# Reading a nanobody's grip on a G domain, one replacement at a time

A tryptophan sits on a helix of the target, and an aromatic side chain from the binder lies against it. What else does a surface like this want from a binder? The target is a G domain-containing protein from Bacillota, and the binder is a nanobody, whose three CDR loops do most of the touching.

Target sequence: MLNIRIGVVGNCVAGKSTLVTALRDKGYNAVNIPQEHSVSKKFWRRLTPDVIIYLRCTLETARQRRRIPWGQERLDEQWELLAEVREAAHIMILTDALTKEQVLAVAEQALSQYTQKEIN

Starting nanobody: QVQLQESGGGLVQPGGSLRLSCTASESIVRFLGMGWYRQISGKERELVARIRGRKGYTDYSDSVKGRFTITRDNTKNTVYLQMNSLKRGDTAVYYCNARRIYNGRVEEIWGQGTQVTVSS

This is the structural model for those sequences.
Amino acid sequence: MLNIRIGVVGNCVAGKSTLVTALRDKGYNAVNIPQEHSVSKKFWRRLTPDVIIYLRCTLETARQRRRIPWGQERLDEQWELLAEVREAAHIMILTDALTKEQVLAVAEQALSQYTQKEIN
Amino acid sequence: QVQLQESGGGLVQPGGSLRLSCTASESIVRFLGMGWYRQISGKERELVARIRGRKGYTDYSDSVKGRFTITRDNTKNTVYLQMNSLKRGDTAVYYCNARRIYNGRVEEIWGQGTQVTVSS
């Protein structure tokens, strides 16, 4: 089990809260970094995550998940607004076509790639 | 144990340039980040520059912005600090730093330091 601080960021409806809950249920120290904090390096840098996971999804997926009144221009705007935290991210997950269990599995697999080789 | 070897320090006149190198004893691809700190005589060690994340997001202290550039070469397991327009106030011992996950925890790894002296 990793004793590290994990920050989860990404566009609206990408599945951040769901992944954070699932990670916490597995014993990880994970936090959801809300969008307004993710666009300001003063805020997300003060949270001092060791690992940053960036979640994203397409407009089609967002509409399937929630009733939303906005379109692709809003997602493109968020992509640009989140550029700094996106470039600082260690892990990026496209959540399209993935269940919440599959997103957790992808996240855990990606996290394991940062773990050094096991020694008996 | 990961070891960090710094090189490139020395004596230089104000306005001059130096390039510091820091080579890790193993692959840096799985590191969370690497960077440079310095200790000016009589002061606490302070961040100079760091590079982190998959895309290589860079941070600089305000005192070096525009003058210093950090770069990363994963194929050589090395980070570089290009130091231009050096000032007497840049005189310090410069330490390479790396962060990785080891045994489920964040491990900080430090080099032994390299002296940079800016003097006429």
């Amino acid at each position: 089990m990793l004793n590290i601080r994990i920050g989860v960021v990404g566009n609206c409806v990408a599945g951040k809260s769901t992944l954070v809950t699932a990670l916490r249920d597995k014993g990880y120290n994970a936090v959801n970094i809300p969008q307004e904090h993710s666009v300001s390096k003063k805020f997300w840098r003060r949270l001092t995550p060791d690992v940053i996971i960036y979640l994203r999804c397409t407009l089609e997926t967002a509409r399937q998940r929630r009733r939303i009144p906005w379109g692709q221009e809003r997602l493109d705007e968020q992509w640009e607004l989140l550029a700094e935290v996106r470039e600082a991210a260690h892990i990026m997950i496209l959540t399209d076509a993935l269940t919440k269990e599959q997103v957790l599995a992808v996240a855990e697999q990606a996290l394991s790639q940062y773990t050094q080789k096991e020694i008996n | 144990q990961v070891q960090l070897q710094e090189s490139g320090g020395g004596l230089v006149q104000p306005g001059g340039s130096l390039r510091l190198s820091c080579t890790a004893s193993e692959s840096i691809v799985r590191f969370l980040g690497m960077g440079w700190y310095r200790q000016i005589s009589g002061k606490e060690r302070e961040l100079v520059a760091r590079i982190r994340g998959r895309k290589g997001y860079t941070d600089y202290s305000d005192s070096v912005k525009g003058r210093f550039t950090i770069t990363r070469d994963n194929t050589k397991n090395t980070v570089y600090l290009q130091m231009n327009s050096l000032k007497r106030g840049d005189t310090a011992v410069y330490y390479c730093n790396a962060r990785r996950i080891y045994n489920g925890r964040v491990e900080e790894i430090w080099g032994q330091g390299t002296q940079v002296t800016v003097s006429s």

Numbering simply counts along each chain, so it is not a standard antibody scheme. Every structure and every binding effect described here is computed, not measured.

The tryptophan is the target's W44, and the binder's Y57 packs on it. Nearby, the binder's D59 forms a salt bridge with the target's R45. Further along, the binder's R99 pairs with the target's D50, while its I101 packs on I4 and Y114. Each design below changes the parent, meaning the best design so far. Try to guess each answer before reading on.

1. Does R to Y at position 30, in CDR1, weaken or strengthen predicted binding to the target? It weakens it, by a large margin, and the parent stays. In the parent, the side chain of R30 hydrogen-bonds to the backbone of the target's Q113 and T115 and packs on Q113. With Y30 the model finds no pose it can trust. Tyrosine lacks arginine's positive charge and reach, which may be why it cannot stand in here.

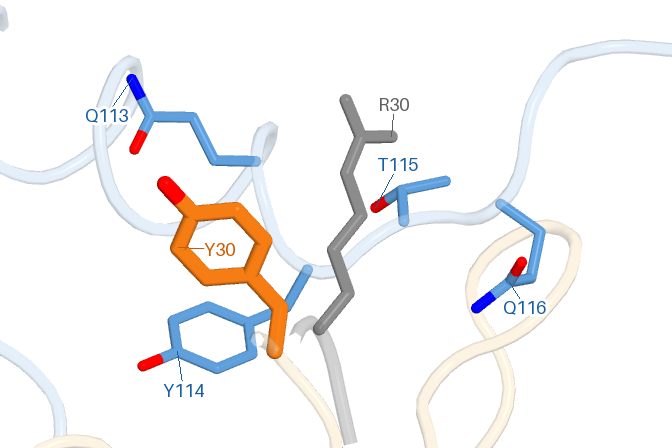
R30Y laid onto the earlier design's pose, near the target's Q113, Y114, T115 and Q116, with the old side chain gray, the new one orange and the target's residues blue. The close-ups each come from a single predicted structure, whose polar contacts are dashed; the text follows the consensus of the predictions, so the two can differ.

2. Would ordering E to D at position 26 together with V to S at position 29, both in CDR1, give a better predicted binder than the parent? Yes, a better one, and both replacements carry forward. The contacts hardly say why. E26 only grazes the target's Q116, and so does D26. V29 has no lasting contact, while S29 just brushes Y114. Elsewhere, the binder's V106 even stops packing on I4. The two changes arrive together, so neither can claim the gain.

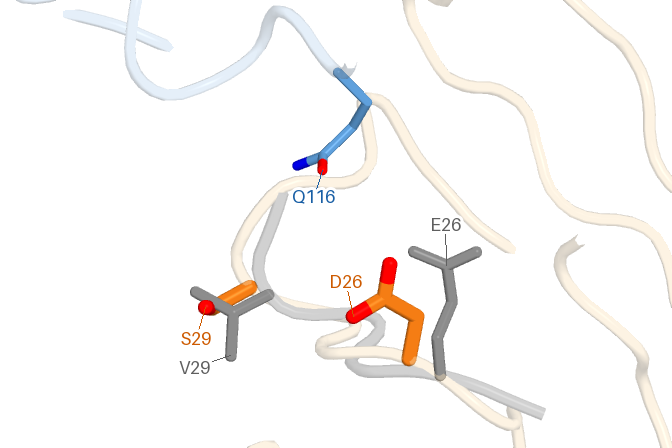
E26D and V29S, with the target's Q116 drawn.

3. Does Y to N at position 102, in CDR3, favour predicted binding or disfavour it? Neither, it seems; the result is about level, and the parent keeps its tyrosine. Y102 packs on the target's Q116, K117 and E118, and the smaller N102 holds none of them steadily. The likely lesson is that this packing adds little to the predicted binding, even though it looks substantial.

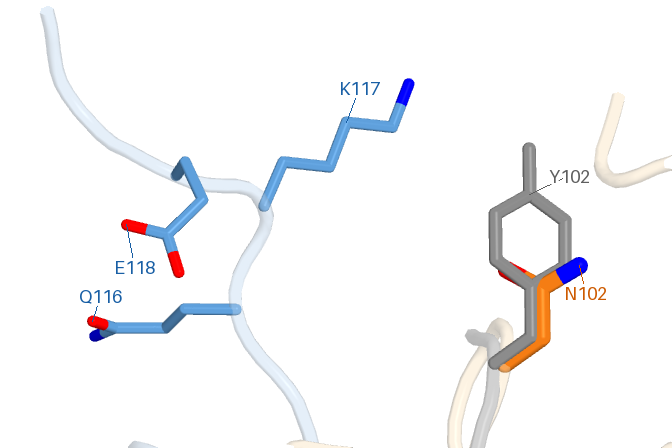
Y102N beside the target's Q116, K117 and E118.

4. If R to V at position 54, in CDR2, were the only difference from the parent, would predicted binding remain the same? No, it would decrease greatly, so R54 stays. The parent's R54 shares a backbone-to-backbone hydrogen bond with the target's A89, and its side chain packs on H90. With V54 there is no pose to rely on. The parent's contacts show what is at stake, but not why valine should disturb it so much.

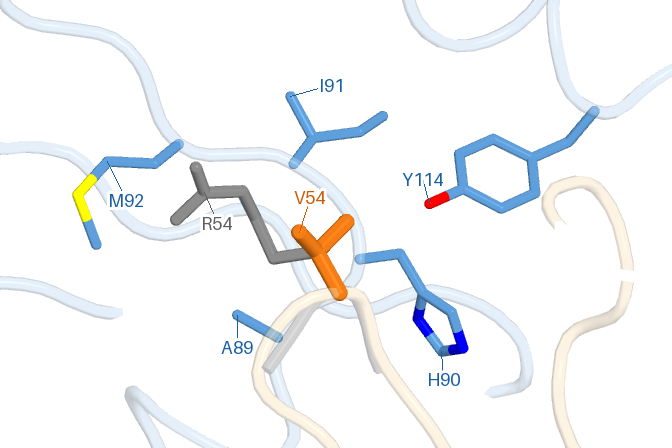
R54V laid onto the earlier design's pose, near the target's A89, H90, I91, M92 and Y114.

5. Is predicted binding diminished when G becomes R at position 53, in CDR2? Yes, it is greatly diminished, and the glycine is kept. G53 lies lightly against the target's E87, A88, A89 and H90. The model cannot place the R53 version with confidence. A likely reason is size: glycine has no side chain, and arginine's long one needs room at a place already close to the target.

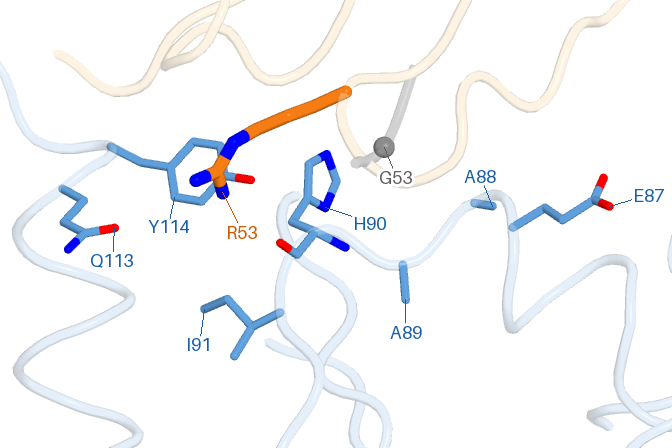
G53R laid onto the earlier design's pose, near the target's E87, A88, A89, H90, I91, Q113 and Y114.

6. After K to F at position 55, in CDR2, does predicted binding go down? No, it goes up instead, and F55 joins the parent. K55 packs on the target's E87. F55 keeps that contact and adds M92, a nonpolar partner that probably suits an aromatic ring better than a charged lysine. Elsewhere, the side chain of the binder's N103 gains a hydrogen bond to the backbone of E118.

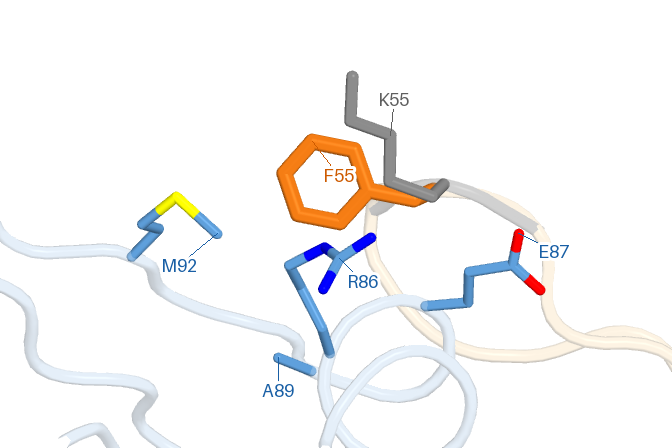
K55F beside the target's R86, E87, A89 and M92.

7. Does Y to W at position 57, in CDR2, weaken or strengthen predicted binding? Neither; it holds steady, and the parent keeps Y57. The tyrosine packs on the target's W44, E84, E87 and A88 and hydrogen-bonds to K41. W57 keeps all that packing, adds R45, and exchanges the K41 bond for one to E84. The binder's R52 also gains a hydrogen bond to the backbone of D50. Both residues are large aromatics with a polar group, so they plausibly do much the same job.

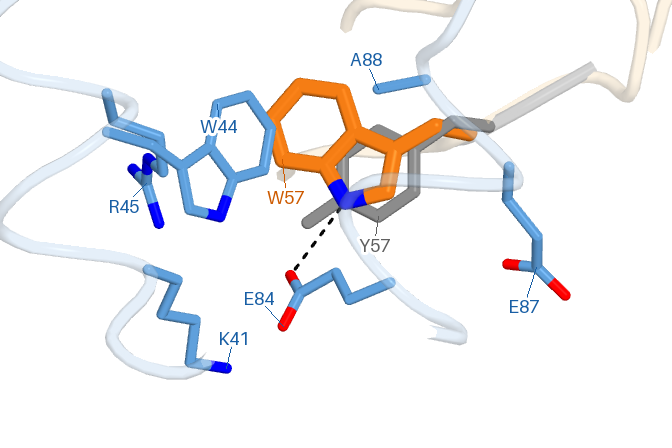
Y57W beside the target's K41, W44, R45, E84, E87 and A88.

8. Would R to W at position 50, in CDR2, combined with I to M at position 101, in CDR3, make a better predicted binder than the parent? No, a worse one, so neither is kept. R50 sits near the target's R45, a pairing of like charges, and W50 removes it without gaining a steady contact. M101 still packs on I4 and Y114, but I101's packing on T115 and its backbone-to-backbone hydrogen bond with Q116 are gone. The binder's L32 also loses D50 and H90. New hydrogen bonds from R52 to the backbone of D50 and from Y57 to E84 do not make up for this. The pair leaves the blame unassigned.

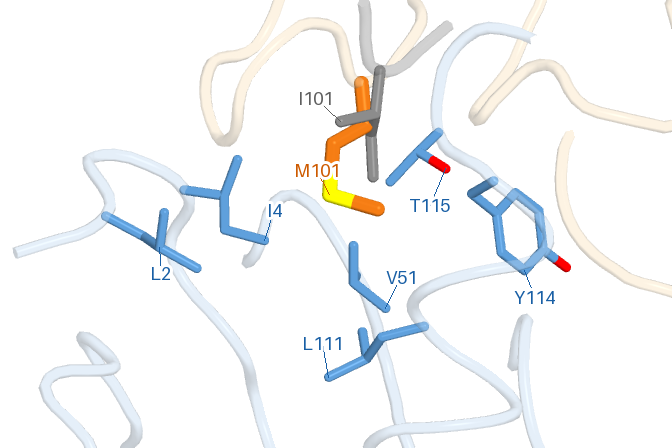
I101M beside the target's L2, I4, V51, L111, Y114 and T115.

9. Do F to L at position 31, in CDR1, and G to Q at position 104, in CDR3, together favour predicted binding or disfavour it? Neither, by the look of it; the result is about equal and the parent stands. L31 brushes the target's Y114 just as F31 does. Q104 keeps the backbone-to-backbone hydrogen bond with N3, packs on M1 and L2, and adds a side-chain hydrogen bond to the backbone of M1. Meanwhile L32 loses D50, Y102 loses E118, and N103 loses its backbone bond with Q116. Perhaps the gains and losses cancel.

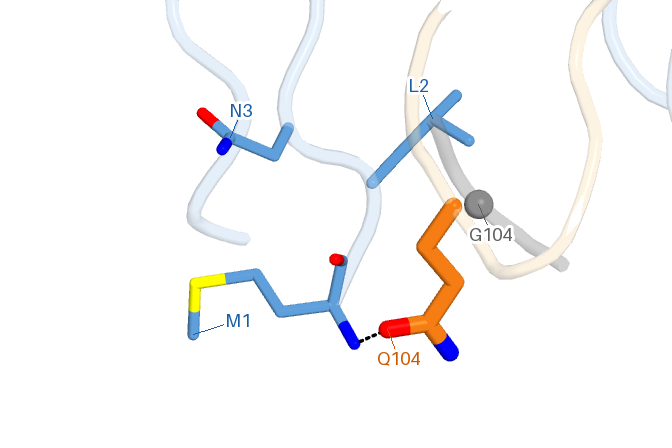
G104Q beside the target's M1, L2 and N3.

10. If F to I at position 55 and D to S at position 59, both in CDR2, were the only differences from the parent, would predicted binding remain the same? No, it would decrease, and both originals stay. F55 packs on the target's E87 and M92, whereas I55 only skims E87. D59 holds a salt bridge with R45, which an uncharged serine cannot form. Both losses plausibly matter, but this design cannot weigh one against the other.

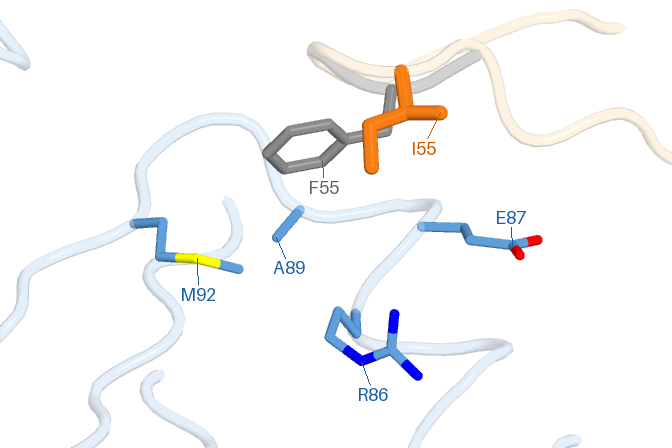
F55I beside the target's R86, E87, A89 and M92.

11. Is predicted binding diminished when R30 becomes Y and R54 becomes K in the same design? Yes, greatly, and both arginines remain. In this parent R30 packs on the target's Q116, while R54 packs on H90 and shares its backbone bond with A89. The new version has no dependable pose. Y30 alone already gives a large predicted loss, so this result says little about K54.

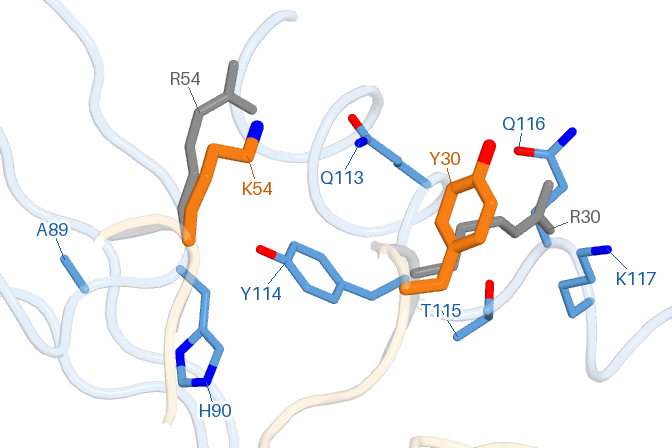
R30Y and R54K near the target's A89, H90, Q113, Y114, T115, Q116 and K117.

12. After N to D at position 103 and G to F at position 104, both in CDR3, does predicted binding go down? Yes, a long way, so the parent is unchanged. D103 keeps the backbone bond with the target's Q116 but loses the side-chain hydrogen bond to the backbone of E118. F104 keeps its backbone bond with N3 and packs on M1, L2 and K117. R100 gains Q116 and V106 gains I4, while Y57 loses W44. A negative charge placed near E118 may be part of the trouble, but the two replacements are not separated.

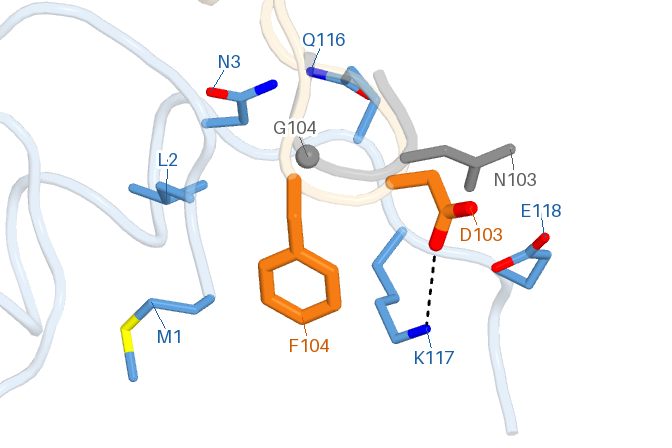
N103D and G104F beside the target's M1, L2, N3, Q116, K117 and E118.

13. Does I to P at position 101, in CDR3, weaken or strengthen predicted binding? It weakens it severely, and I101 stays. The isoleucine packs on the target's I4, Y114 and T115 and shares a backbone-to-backbone hydrogen bond with Q116. With P101 the model offers no trustworthy pose. Proline's smaller side chain probably fills this largely nonpolar spot less well.

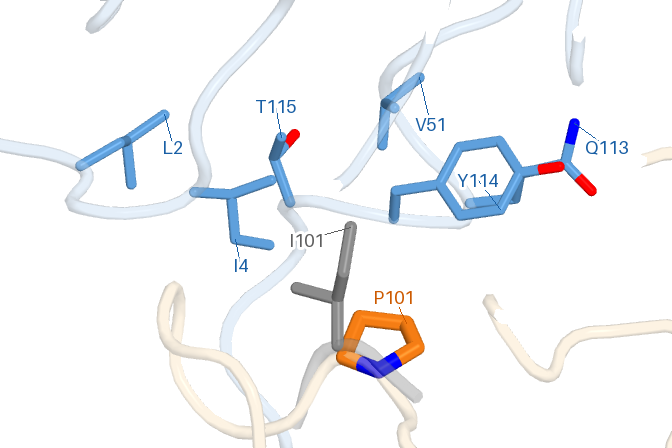
I101P near the target's L2, I4, V51, Q113, Y114 and T115.

14. Would ordering R to P at position 54 give a better predicted binder than the parent? No, a worse one, so R54 survives again. P54 still packs on the target's H90, but the backbone bond with A89 is gone, and L32 no longer packs on D50. F55 gains A89 and Y57 gains a hydrogen bond to E84. The lost backbone bond may outweigh those gains.

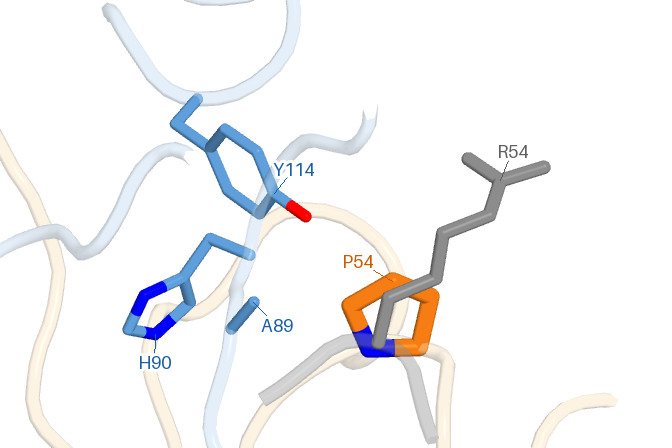
R54P beside the target's A89, H90 and Y114.

15. Does the same R to P at position 54, now joined by R to Q at position 52, also in CDR2, favour predicted binding or disfavour it? It favours it, and both replacements enter the parent. R52 only skims the target's W44, P49, E87 and A88, whereas the side chain of Q52 hydrogen-bonds to the backbone of A88. P54 behaves as it does alone, with the same changes at F55, Y57 and L32, and N103 now packs on E118. Since P54 alone is predicted to be worse, Q52 makes the difference in its company, plausibly through the new bond. Q52 without P54 is untested.

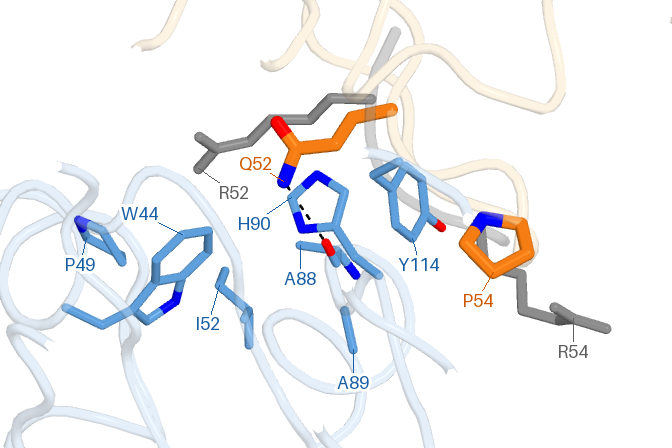
R52Q and R54P beside the target's W44, P49, I52, A88, A89, H90 and Y114.

16. If F to L at position 31, in CDR1, were the only difference from the parent, would predicted binding remain the same? Yes, it would stay about the same, and F31 is kept. Either side chain merely brushes the target's Y114. N103 stops packing on E118, with no clear effect on the prediction. A residue so lightly engaged probably has little to lose.

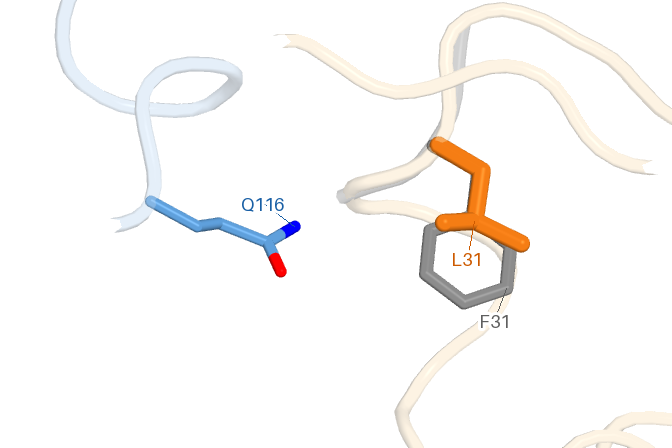
F31L, with the target's Q116 drawn.

17. Is predicted binding diminished when D becomes Y at position 26, in CDR1, and R becomes P at position 99, in CDR3? Yes, very much so, and neither is adopted. D26 only grazes the target's Q116, but R99 forms a salt bridge with D50. Uncharged proline cannot replace that bridge, which may explain part of the loss. No confident pose emerges, and the share due to Y26 is unknown.

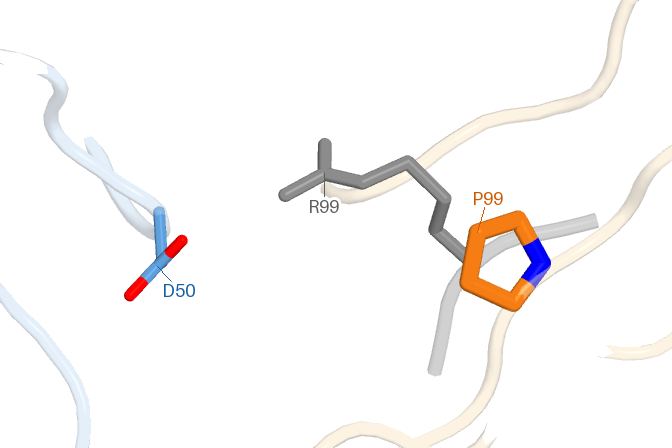
R99P laid onto the earlier design's pose, near the target's D50.

18. After R to N at position 50, in CDR2, and R to I at position 99, in CDR3, does predicted binding go down? Yes, it goes down, and both arginines stay. N50 relieves the like charge near the target's R45 but finds no steady contact. I99 gives up the salt bridge with D50, a likely cost. L32 gains V51, while F55 loses A89 and I101 loses Y114. Again, the shares cannot be divided.

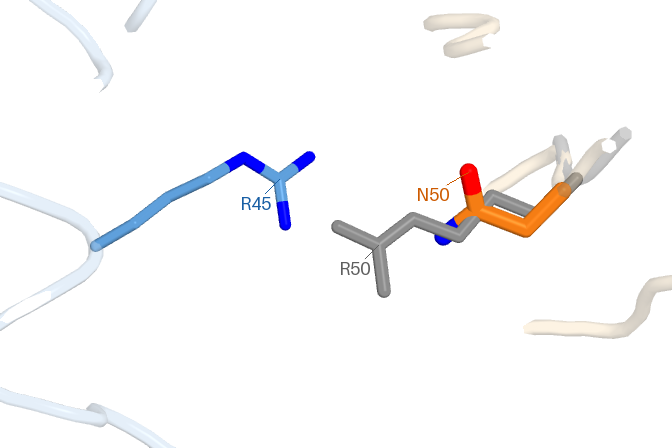
R50N beside the target's R45.

The best design is therefore the parent that emerges from the fifteenth question. It carries E26D, V29S, R52Q, R54P and K55F, and is predicted to bind far better than the starting nanobody.

Final nanobody: QVQLQESGGGLVQPGGSLRLSCTASDSISRFLGMGWYRQISGKERELVARIQGPFGYTDYSDSVKGRFTITRDNTKNTVYLQMNSLKRGDTAVYYCNARRIYNGRVEEIWGQGTQVTVSS

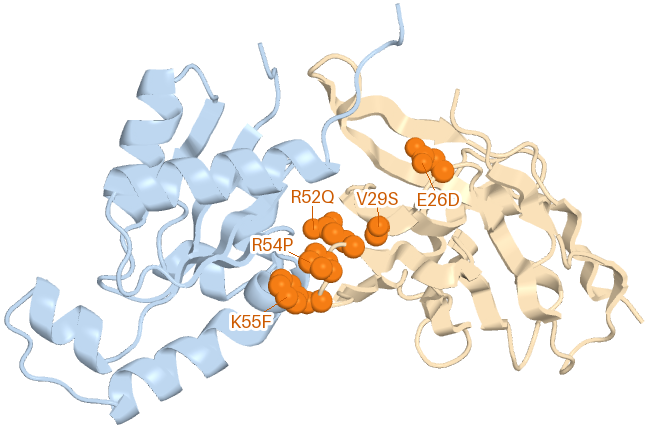
The whole final complex, with the target pale blue, the binder pale orange, and the side chains that differ from the start shown as orange spheres.

So what does this target want from a binder? In CDR2, the predictions favor a large aromatic at position 55, where F55 reaches E87, A89 and M92, and another at 57, where Y and W do about equally well. They favor Q52 alongside P54, with its side chain bonded to the backbone of A88. Position 53 is best left as glycine, since a bulky arginine there is predicted to be very costly.

Charge needs matching. An acid at 59 answers the target's K41 and R45, and an arginine at 99 answers D50. Designs that lose either bridge are predicted to be worse, though always with a second replacement present. R50 sits near a like charge, yet neither design that removes it improves, and both change something else too.

In CDR3, I101 suits the patch formed by I4, Y114 and T115, and proline there is best avoided. N103 bonds with Q116 and E118, so an acid there looks risky, though it was tried only alongside F104. In CDR1, keep R30 rather than tyrosine; position 31 tolerates F or L.

Finally, be wary of counting contacts. Losing the packing of Y102 changes little in the prediction, while the helpful pair at 26 and 29 barely meets the target at all.